A phenylalanine on a β-strand is the landmark of this site: an aromatic, water-shy side chain with arginines close by on the same sheet. It belongs to the Peptidase A2 domain-containing protein from Cyanobacteriota, and the binder is a 65-residue minibinder. Every structure and every binding outcome described here is computed, not measured.

The target sequence: MSAKKIYRLQRHGDLLWLRIAVGRRGENPFFLRLLVDTGSSYTVLPARILKRIGCNLDVPIKTTTIVAAGGAIRVPIVAVPWLNCLGIEKENFPVVALNLPETALVNGLLGMDFLKESQAIIDVVKAEILVTKNN

The starting binder: DEEEEELKELLRQFEAQAKQISDRAEIREFIDRFAAILWNQLPGLSEEDVRKIIRALEKRFLGPQ

Modelled complex:
Amino acid sequence: MSAKKIYRLQRHGDLLWLRIAVGRRGENPFFLRLLVDTGSSYTVLPARILKRIGCNLDVPIKTTTIVAAGGAIRVPIVAVPWLNCLGIEKENFPVVALNLPETALVNGLLGMDFLKESQAIIDVVKAEILVTKNN
Amino acid sequence: DEEEEELKELLRQFEAQAKQISDRAEIREFIDRFAAILWNQLPGLSEEDVRKIIRALEKRFLGPQ
């Protein structure tokens, strides 16, 4: 029997975003705001924060190509030491390392990688995510 | 309000569990998980609010001993 929990999302216009924590065990976490983005295959976190929690962007797990409005770019994928999102803790979760512009309202993107793994159900009308937690 | 009552209940649960932990590394991890819970579940709290709460808990449960 899976535990279900509803998480309230923040609205900005038609966009929905949520709050996560990332860090290294034994250290105070960094708090981030991510856009809920079913159009992204990968979760995207700020490279500057990933460096501060010990990720080596020069030796990534792999690189990938993402498509932005200005074209395709190559980005590194690195393992986040510790992440808590939607009540789910992950160690060494793979993310794209990329800084969004300073004018962005969010720090990164919560992509389909995390959403599918958490078995998330997104209610865009109520601005909520139901998580049917997987053991 | 509803979020304020949720905060009070989360704090009560934290304190009850934290009092049973004697290992400082384990208390550190419990506080970090609680910080994430507050940030994740209580959107009415600012980052400053969460950090004020966490600092108070650190002082109480991780003090200079």

The phenylalanine is F31 of the target. Around it run strands carrying R19, I20, L32, R33, N84, E89 and E91, and beside them a loop from R25 to P29. The binder meets this surface mainly with its second and third helices. On helix 2, binder W39 lies against target R19, I20, F31 and R33, and its side chain hydrogen-bonds to the backbone of I20 and L32. Binder R33, on the same helix, forms a salt bridge with target E89. After helix 2, the backbone of binder L42, P43 and L45 hydrogen-bonds to target R19. On helix 3, binder E47, V50 and R51 gather around F31. This design is the first parent; each variant below is compared with the parent of its moment.

The first variant carries D32E. Binder D32 sits on helix 2 facing the target's loop, where it only grazes G26, E27, N28, P29 and W82. The swap keeps the negative charge and lengthens the side chain. Following D32E, this binder is predicted to bind the target more weakly, so the parent stands. E32 does make more contact, resting against R25 and G26 and hydrogen-bonding to the backbone of G26 and E27, while binder R28 loses its hydrogen bond to target N28. The contacts alone don't explain the decline.

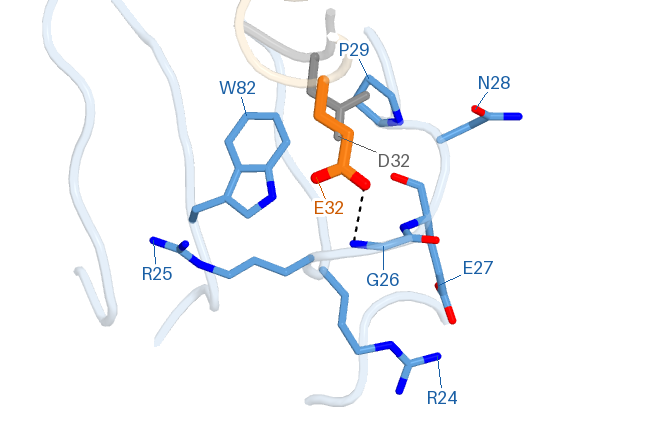
Close-up of D32E in orange over the old side chain in gray, with target residues in blue, including R25, G26 and E27. Throughout, dashed lines are the polar contacts of just the one model drawn; some don't hold up in repeat predictions, and the text doesn't count them.

The next variant joins R28F + L42V. Binder R28, near the start of helix 2, lies against target G26 and hydrogen-bonds to N28; L42, in the loop after that helix, uses its backbone to hydrogen-bond to R19. The binder bearing both swaps is predicted to stick to the target far worse than the running best, and it is set aside. F28 still touches G26 but has no hydrogen bond to N28, and V42 keeps its backbone bond to R19. A phenylalanine can't replace the polar, charged end of an arginine, which may be part of the cost, though the two swaps were not separated.

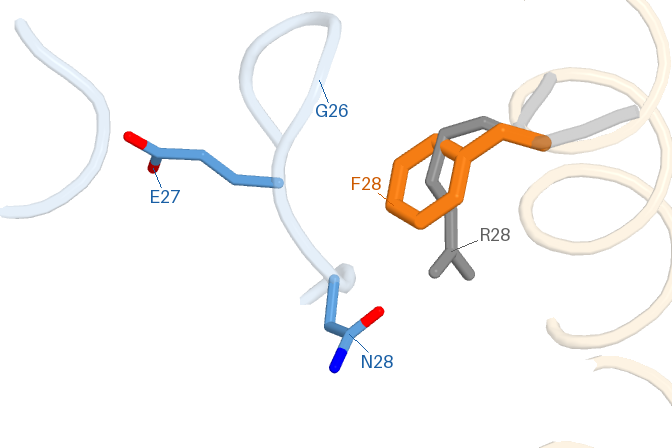
Close-up of R28F beside target G26, E27 and N28.

R33Y + W39Y changes two helix 2 residues at once. Binder R33 pairs with target E89, though target R25, of like charge, is also near; W39 covers R19, I20, F31 and R33 and hydrogen-bonds to the backbone of I20 and L32. Here's my read on R33Y + W39Y: probably a large loss in predicted affinity, and the parent is kept. The model no longer places this binder with confidence, so there are no new contacts to interpret. Tyrosine lacks arginine's positive charge and is smaller than tryptophan; either loss could matter, and this pair can't say which does.

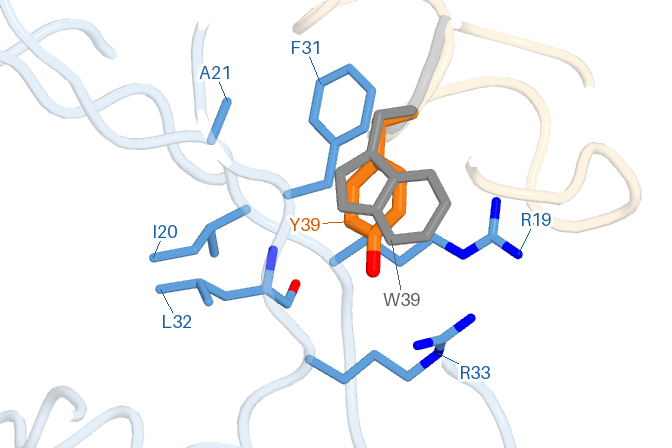
Close-up of W39Y, laid onto the earlier design's pose, near target I20, F31, L32 and R33.

E58T falls toward the end of helix 3, where binder E58 comes only lightly near target N28. The swap trades a long, charged side chain for a short, neutral one. In this binder, E58T is predicted to reduce binding, and the parent carries on unchanged. T58 has no lasting contact with the target. Its shorter reach may account for the lost touch, but so slight a contact is thin grounds for explaining the whole result.

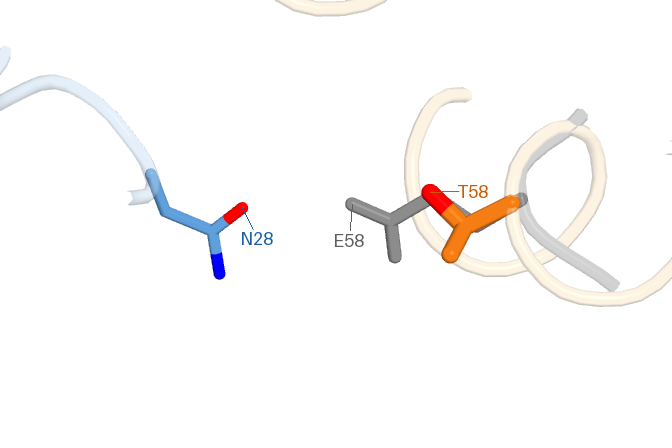
Close-up of E58T near target N28.

E47M turns to the start of helix 3, where binder E47 lies against F31. Methionine is of similar length, but uncharged and greasy, which on paper might seem to suit an aromatic neighbor. Our model estimated that E47M diminished binding, leaving the parent in place. M47 still rests on F31, while the backbone hydrogen bond from binder L42 to target R19 disappears. Keeping contact with the phenylalanine is evidently not enough; the missing negative charge may count against the swap.

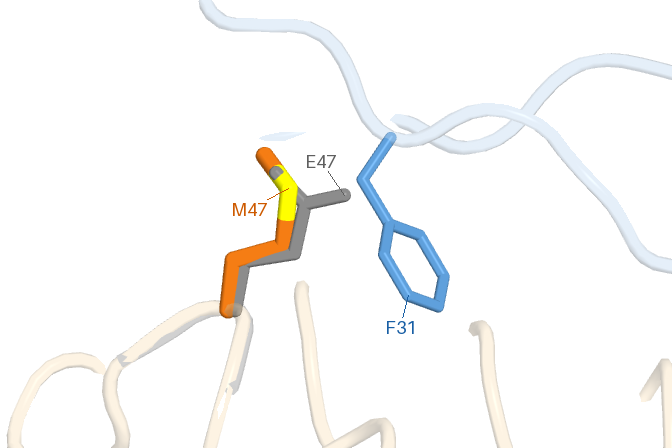
Close-up of E47M against target F31.

A36P affects the middle of helix 2, where binder A36 is a small residue tucked against target N84. Following A36P, this binder is predicted to bind the target far more weakly, and the swap is not carried forward. The predicted complex is too uncertain to give reliable contacts. Proline lacks the backbone hydrogen that helices use for their internal bonds, so the likely harm is to the helix itself, and with it to the neighbors that face the target.

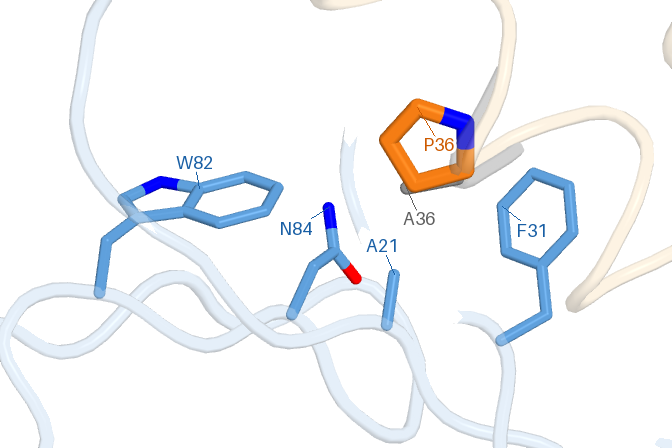
Close-up of A36P with target F31, W82 and N84 nearby.

E47N returns to the residue against F31, this time with a shorter side chain that is polar but uncharged. The binder bearing E47N is predicted to stick to the target far worse than the running best, so glutamate stays. Here the model loses a dependable placement altogether, and contact with F31 can't be claimed. Asparagine gives up both the charge and some of the reach of glutamate, a plausible double cost.

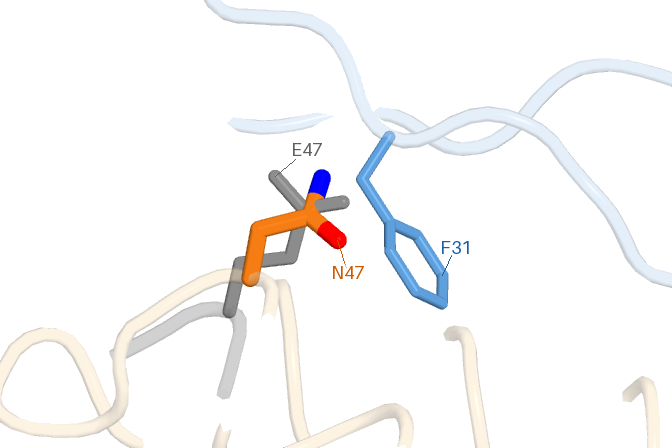
Close-up of E47N beside target F31.

E3I lies near the beginning of helix 1, at the edge of the interface, where binder E3 has a faint contact with target R8. The swap replaces an acid with a branched, water-shy side chain. Here's my read on E3I: probably a loss in predicted affinity, and the parent remains as it was. I3 holds no steady contact with the target. Isoleucine can't offer the opposite charge that glutamate presents to an arginine, which fits the direction of the result, although the original contact was weak.

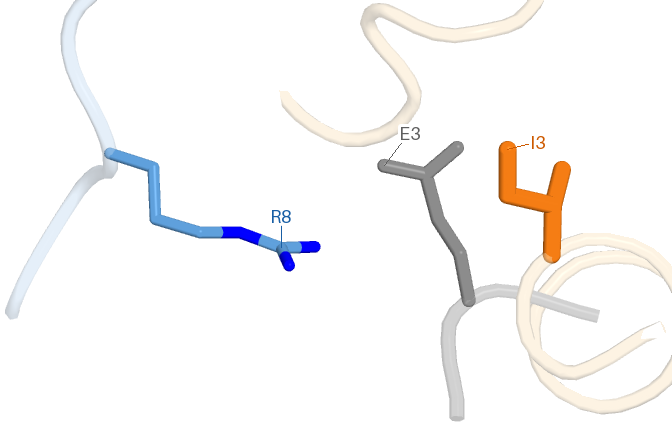
Close-up of E3I near target R8.

R51I is on helix 3. Binder R51 does two jobs: its side chain hydrogen-bonds to the backbone of target P29 and also lies along F31. Isoleucine could keep some of the greasy contact but none of the hydrogen bonding. In this binder, R51I is predicted to reduce binding greatly, and the parent is retained. No trustworthy pose remains from which to read I51's contacts. The lost hydrogen bond is the most direct explanation available.

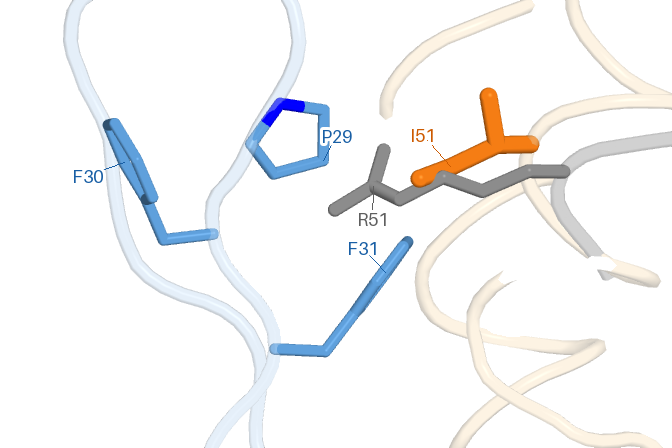
Close-up of R51I near target P29, F30 and F31.

D32Y brings back the helix 2 position that grazes the target's loop, now with a large aromatic side chain in place of the short acid. Our model estimated that D32Y boosted binding, and Y32 is carried forward in a new parent. It lies across G26, E27, N28 and P29. Elsewhere, binder E29 now meets R25, A36 meets W82 and I54 meets F31, while A35 leaves F31 and R28 loses its hydrogen bond to N28. The broad tyrosine probably helps by covering more of the loop. The R28 bond was also lost with D32E, so its absence can't by itself settle the outcome.

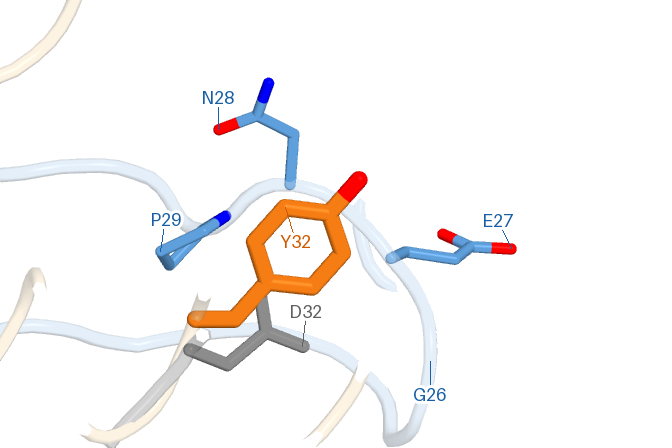
Close-up of D32Y across target G26, E27, N28 and P29.

D1N + P43L pairs a swap at the binder's first residue, which has no steady target contact, with one in the loop after helix 2, where P43 offers a backbone hydrogen bond to R19. Following D1N + P43L, this binder is predicted to bind the target more strongly, and both swaps enter the parent. N1 still touches nothing steadily. L43 keeps the backbone bond and adds side-chain contact with R8, L9, Q10 and R19; binder E6 gains a salt bridge with R8, and the backbone of Q41 a hydrogen bond to it. Leucine's added surface is the likelier contributor, but the swaps were not tested apart.

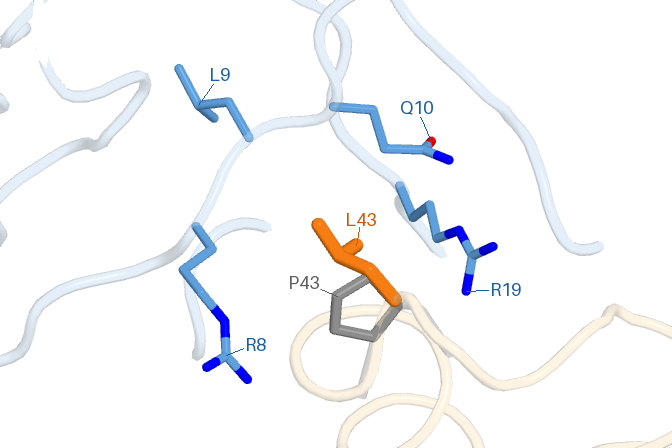
Close-up of P43L against target R8, L9, Q10 and R19.

N40P + Q41H sits at the end of helix 2. Binder N40 touches target Y7 and its side chain hydrogen-bonds to the backbone of R19; Q41 also lies on Y7, and its backbone bonds to R8. The binder bearing both swaps is predicted to stick to the target far worse than the running best, and neither is kept. P40 rests on R19 without the old hydrogen bond, H41 has only a passing contact with Y7, and E6 loses its salt bridge with R8. Proline may disturb the helix here, but the blame can't be divided between the two.

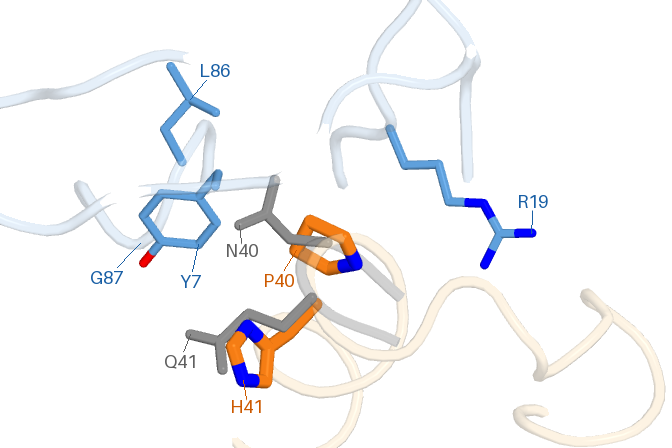
Close-up of N40P + Q41H near target Y7 and R19.

N40V tests the first of those positions alone, replacing the polar asparagine with a compact, water-shy valine. Here's my read on N40V: probably a gain in predicted affinity, and V40 joins the parent. It gives up the hydrogen bond to R19's backbone but touches Y7, I20 and N84. Binder R33 gains a salt bridge with E91 while easing off E89, and the E6 and Q41 links to R8 go. Valine's fit beside Y7 and I20 plausibly outweighs those losses, which also shows that losing N40's hydrogen bond need not be harmful.

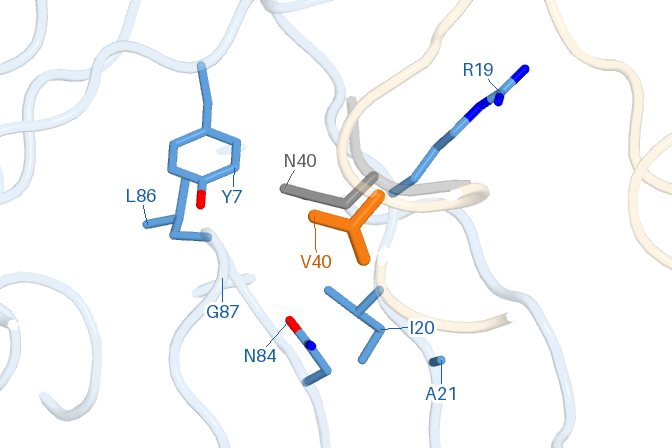
Close-up of N40V beside target Y7, I20 and N84.

E47W places the largest natural side chain where E47 meets F31. In this binder, E47W is predicted to reduce binding, and the parent keeps its glutamate. W47 does lie on F31, yet binder R51 loses both its contact with F31 and its hydrogen bond to the backbone of P29, and A36 comes away from N84. The bulk of tryptophan may be crowding its neighbors.

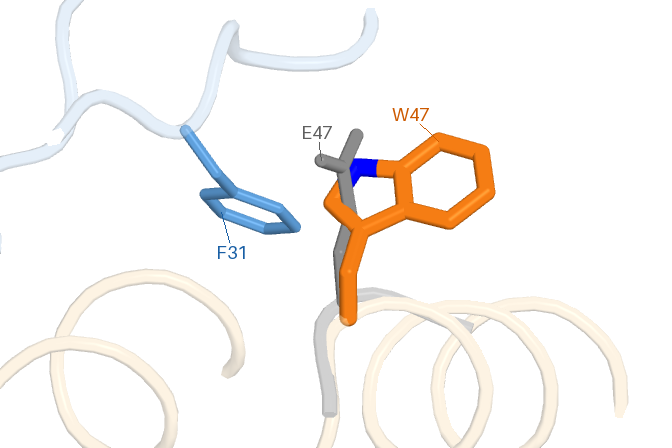
Close-up of E47W against target F31.

Y32T shrinks the tyrosine on helix 2 to a small, polar side chain. Our model estimated that Y32T diminished binding, so Y32 remains. T32 reaches only P29, giving up G26, E27 and N28. Binder E6 regains its salt bridge with R8, and R33 touches E89 again but loses its salt bridge with E91. The smaller side chain probably leaves too much of the loop uncovered.

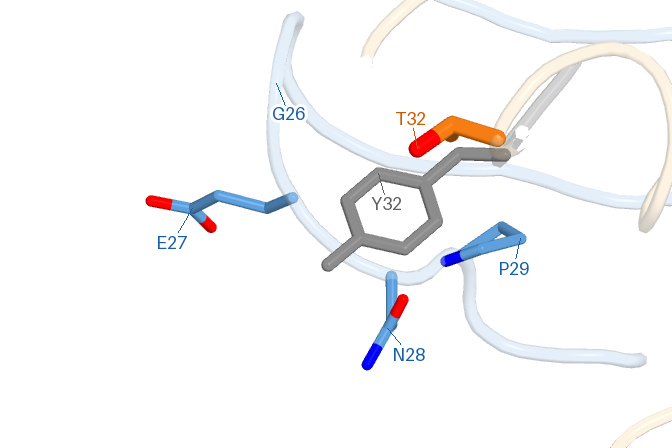
Close-up of Y32T near target G26, E27, N28 and P29.

E47Y offers F31 an aromatic partner smaller than tryptophan, with a polar hydroxyl. Following E47Y, this binder is predicted to bind the target more weakly, and the parent is unchanged. Y47 keeps the contact with F31, but R33's salt bridge with E91 and A36's contact with N84 are gone. As with the other replacements here, the negative charge is missing, though no contact shows directly what that charge does.

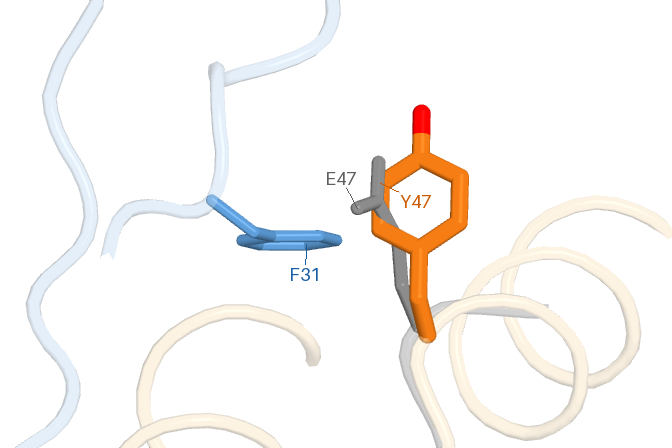
Close-up of E47Y against target F31.

The overall best is therefore the parent carrying D1N, D32Y, N40V and P43L, predicted to bind far more strongly than the starting design, with a confidently modelled interface.

The final binder: NEEEEELKELLRQFEAQAKQISDRAEIREFIYRFAAILWVQLLGLSEEDVRKIIRALEKRFLGPQ

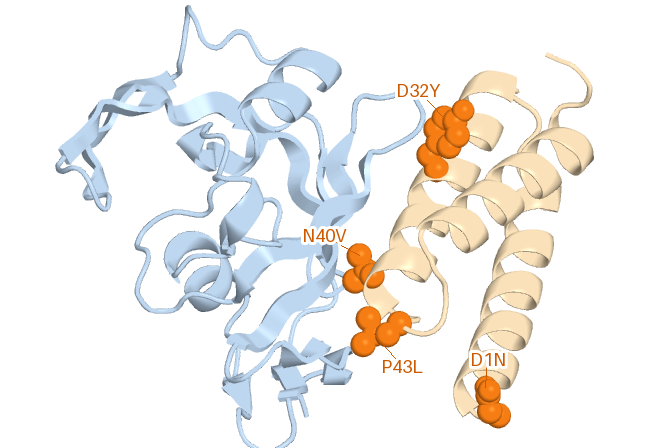
The whole final complex, target in pale blue and binder in pale orange, with the side chains that differ from the start as orange spheres.

What this target wants, as far as the predictions favor anything, is a helix laid beside F31 with a different chemistry at each end. Toward the G26 to P29 loop, binder position 32 favors a broad aromatic: tyrosine outdoes both aspartate and threonine, and glutamate fell short of aspartate despite its extra hydrogen bonds. Toward Y7 and I20, position 40 favors a compact, water-shy side chain such as valine, and leucine at 43 probably helps by covering R8, Q10 and R19. Between them, W39 and R33 look worth keeping, one for its broad contact and hydrogen bonds, the other for its salt bridges with E89 and E91, though they were only changed together. On helix 3, R51 should keep its hydrogen bond to P29's backbone, and position 47 should stay glutamate: methionine, asparagine, tryptophan and tyrosine all lose ground, even where they still touch F31. Proline is best avoided at position 36 and is suspect at 40. The broader lesson is that a new contact counts only if the rest of the interface can hold its place around it.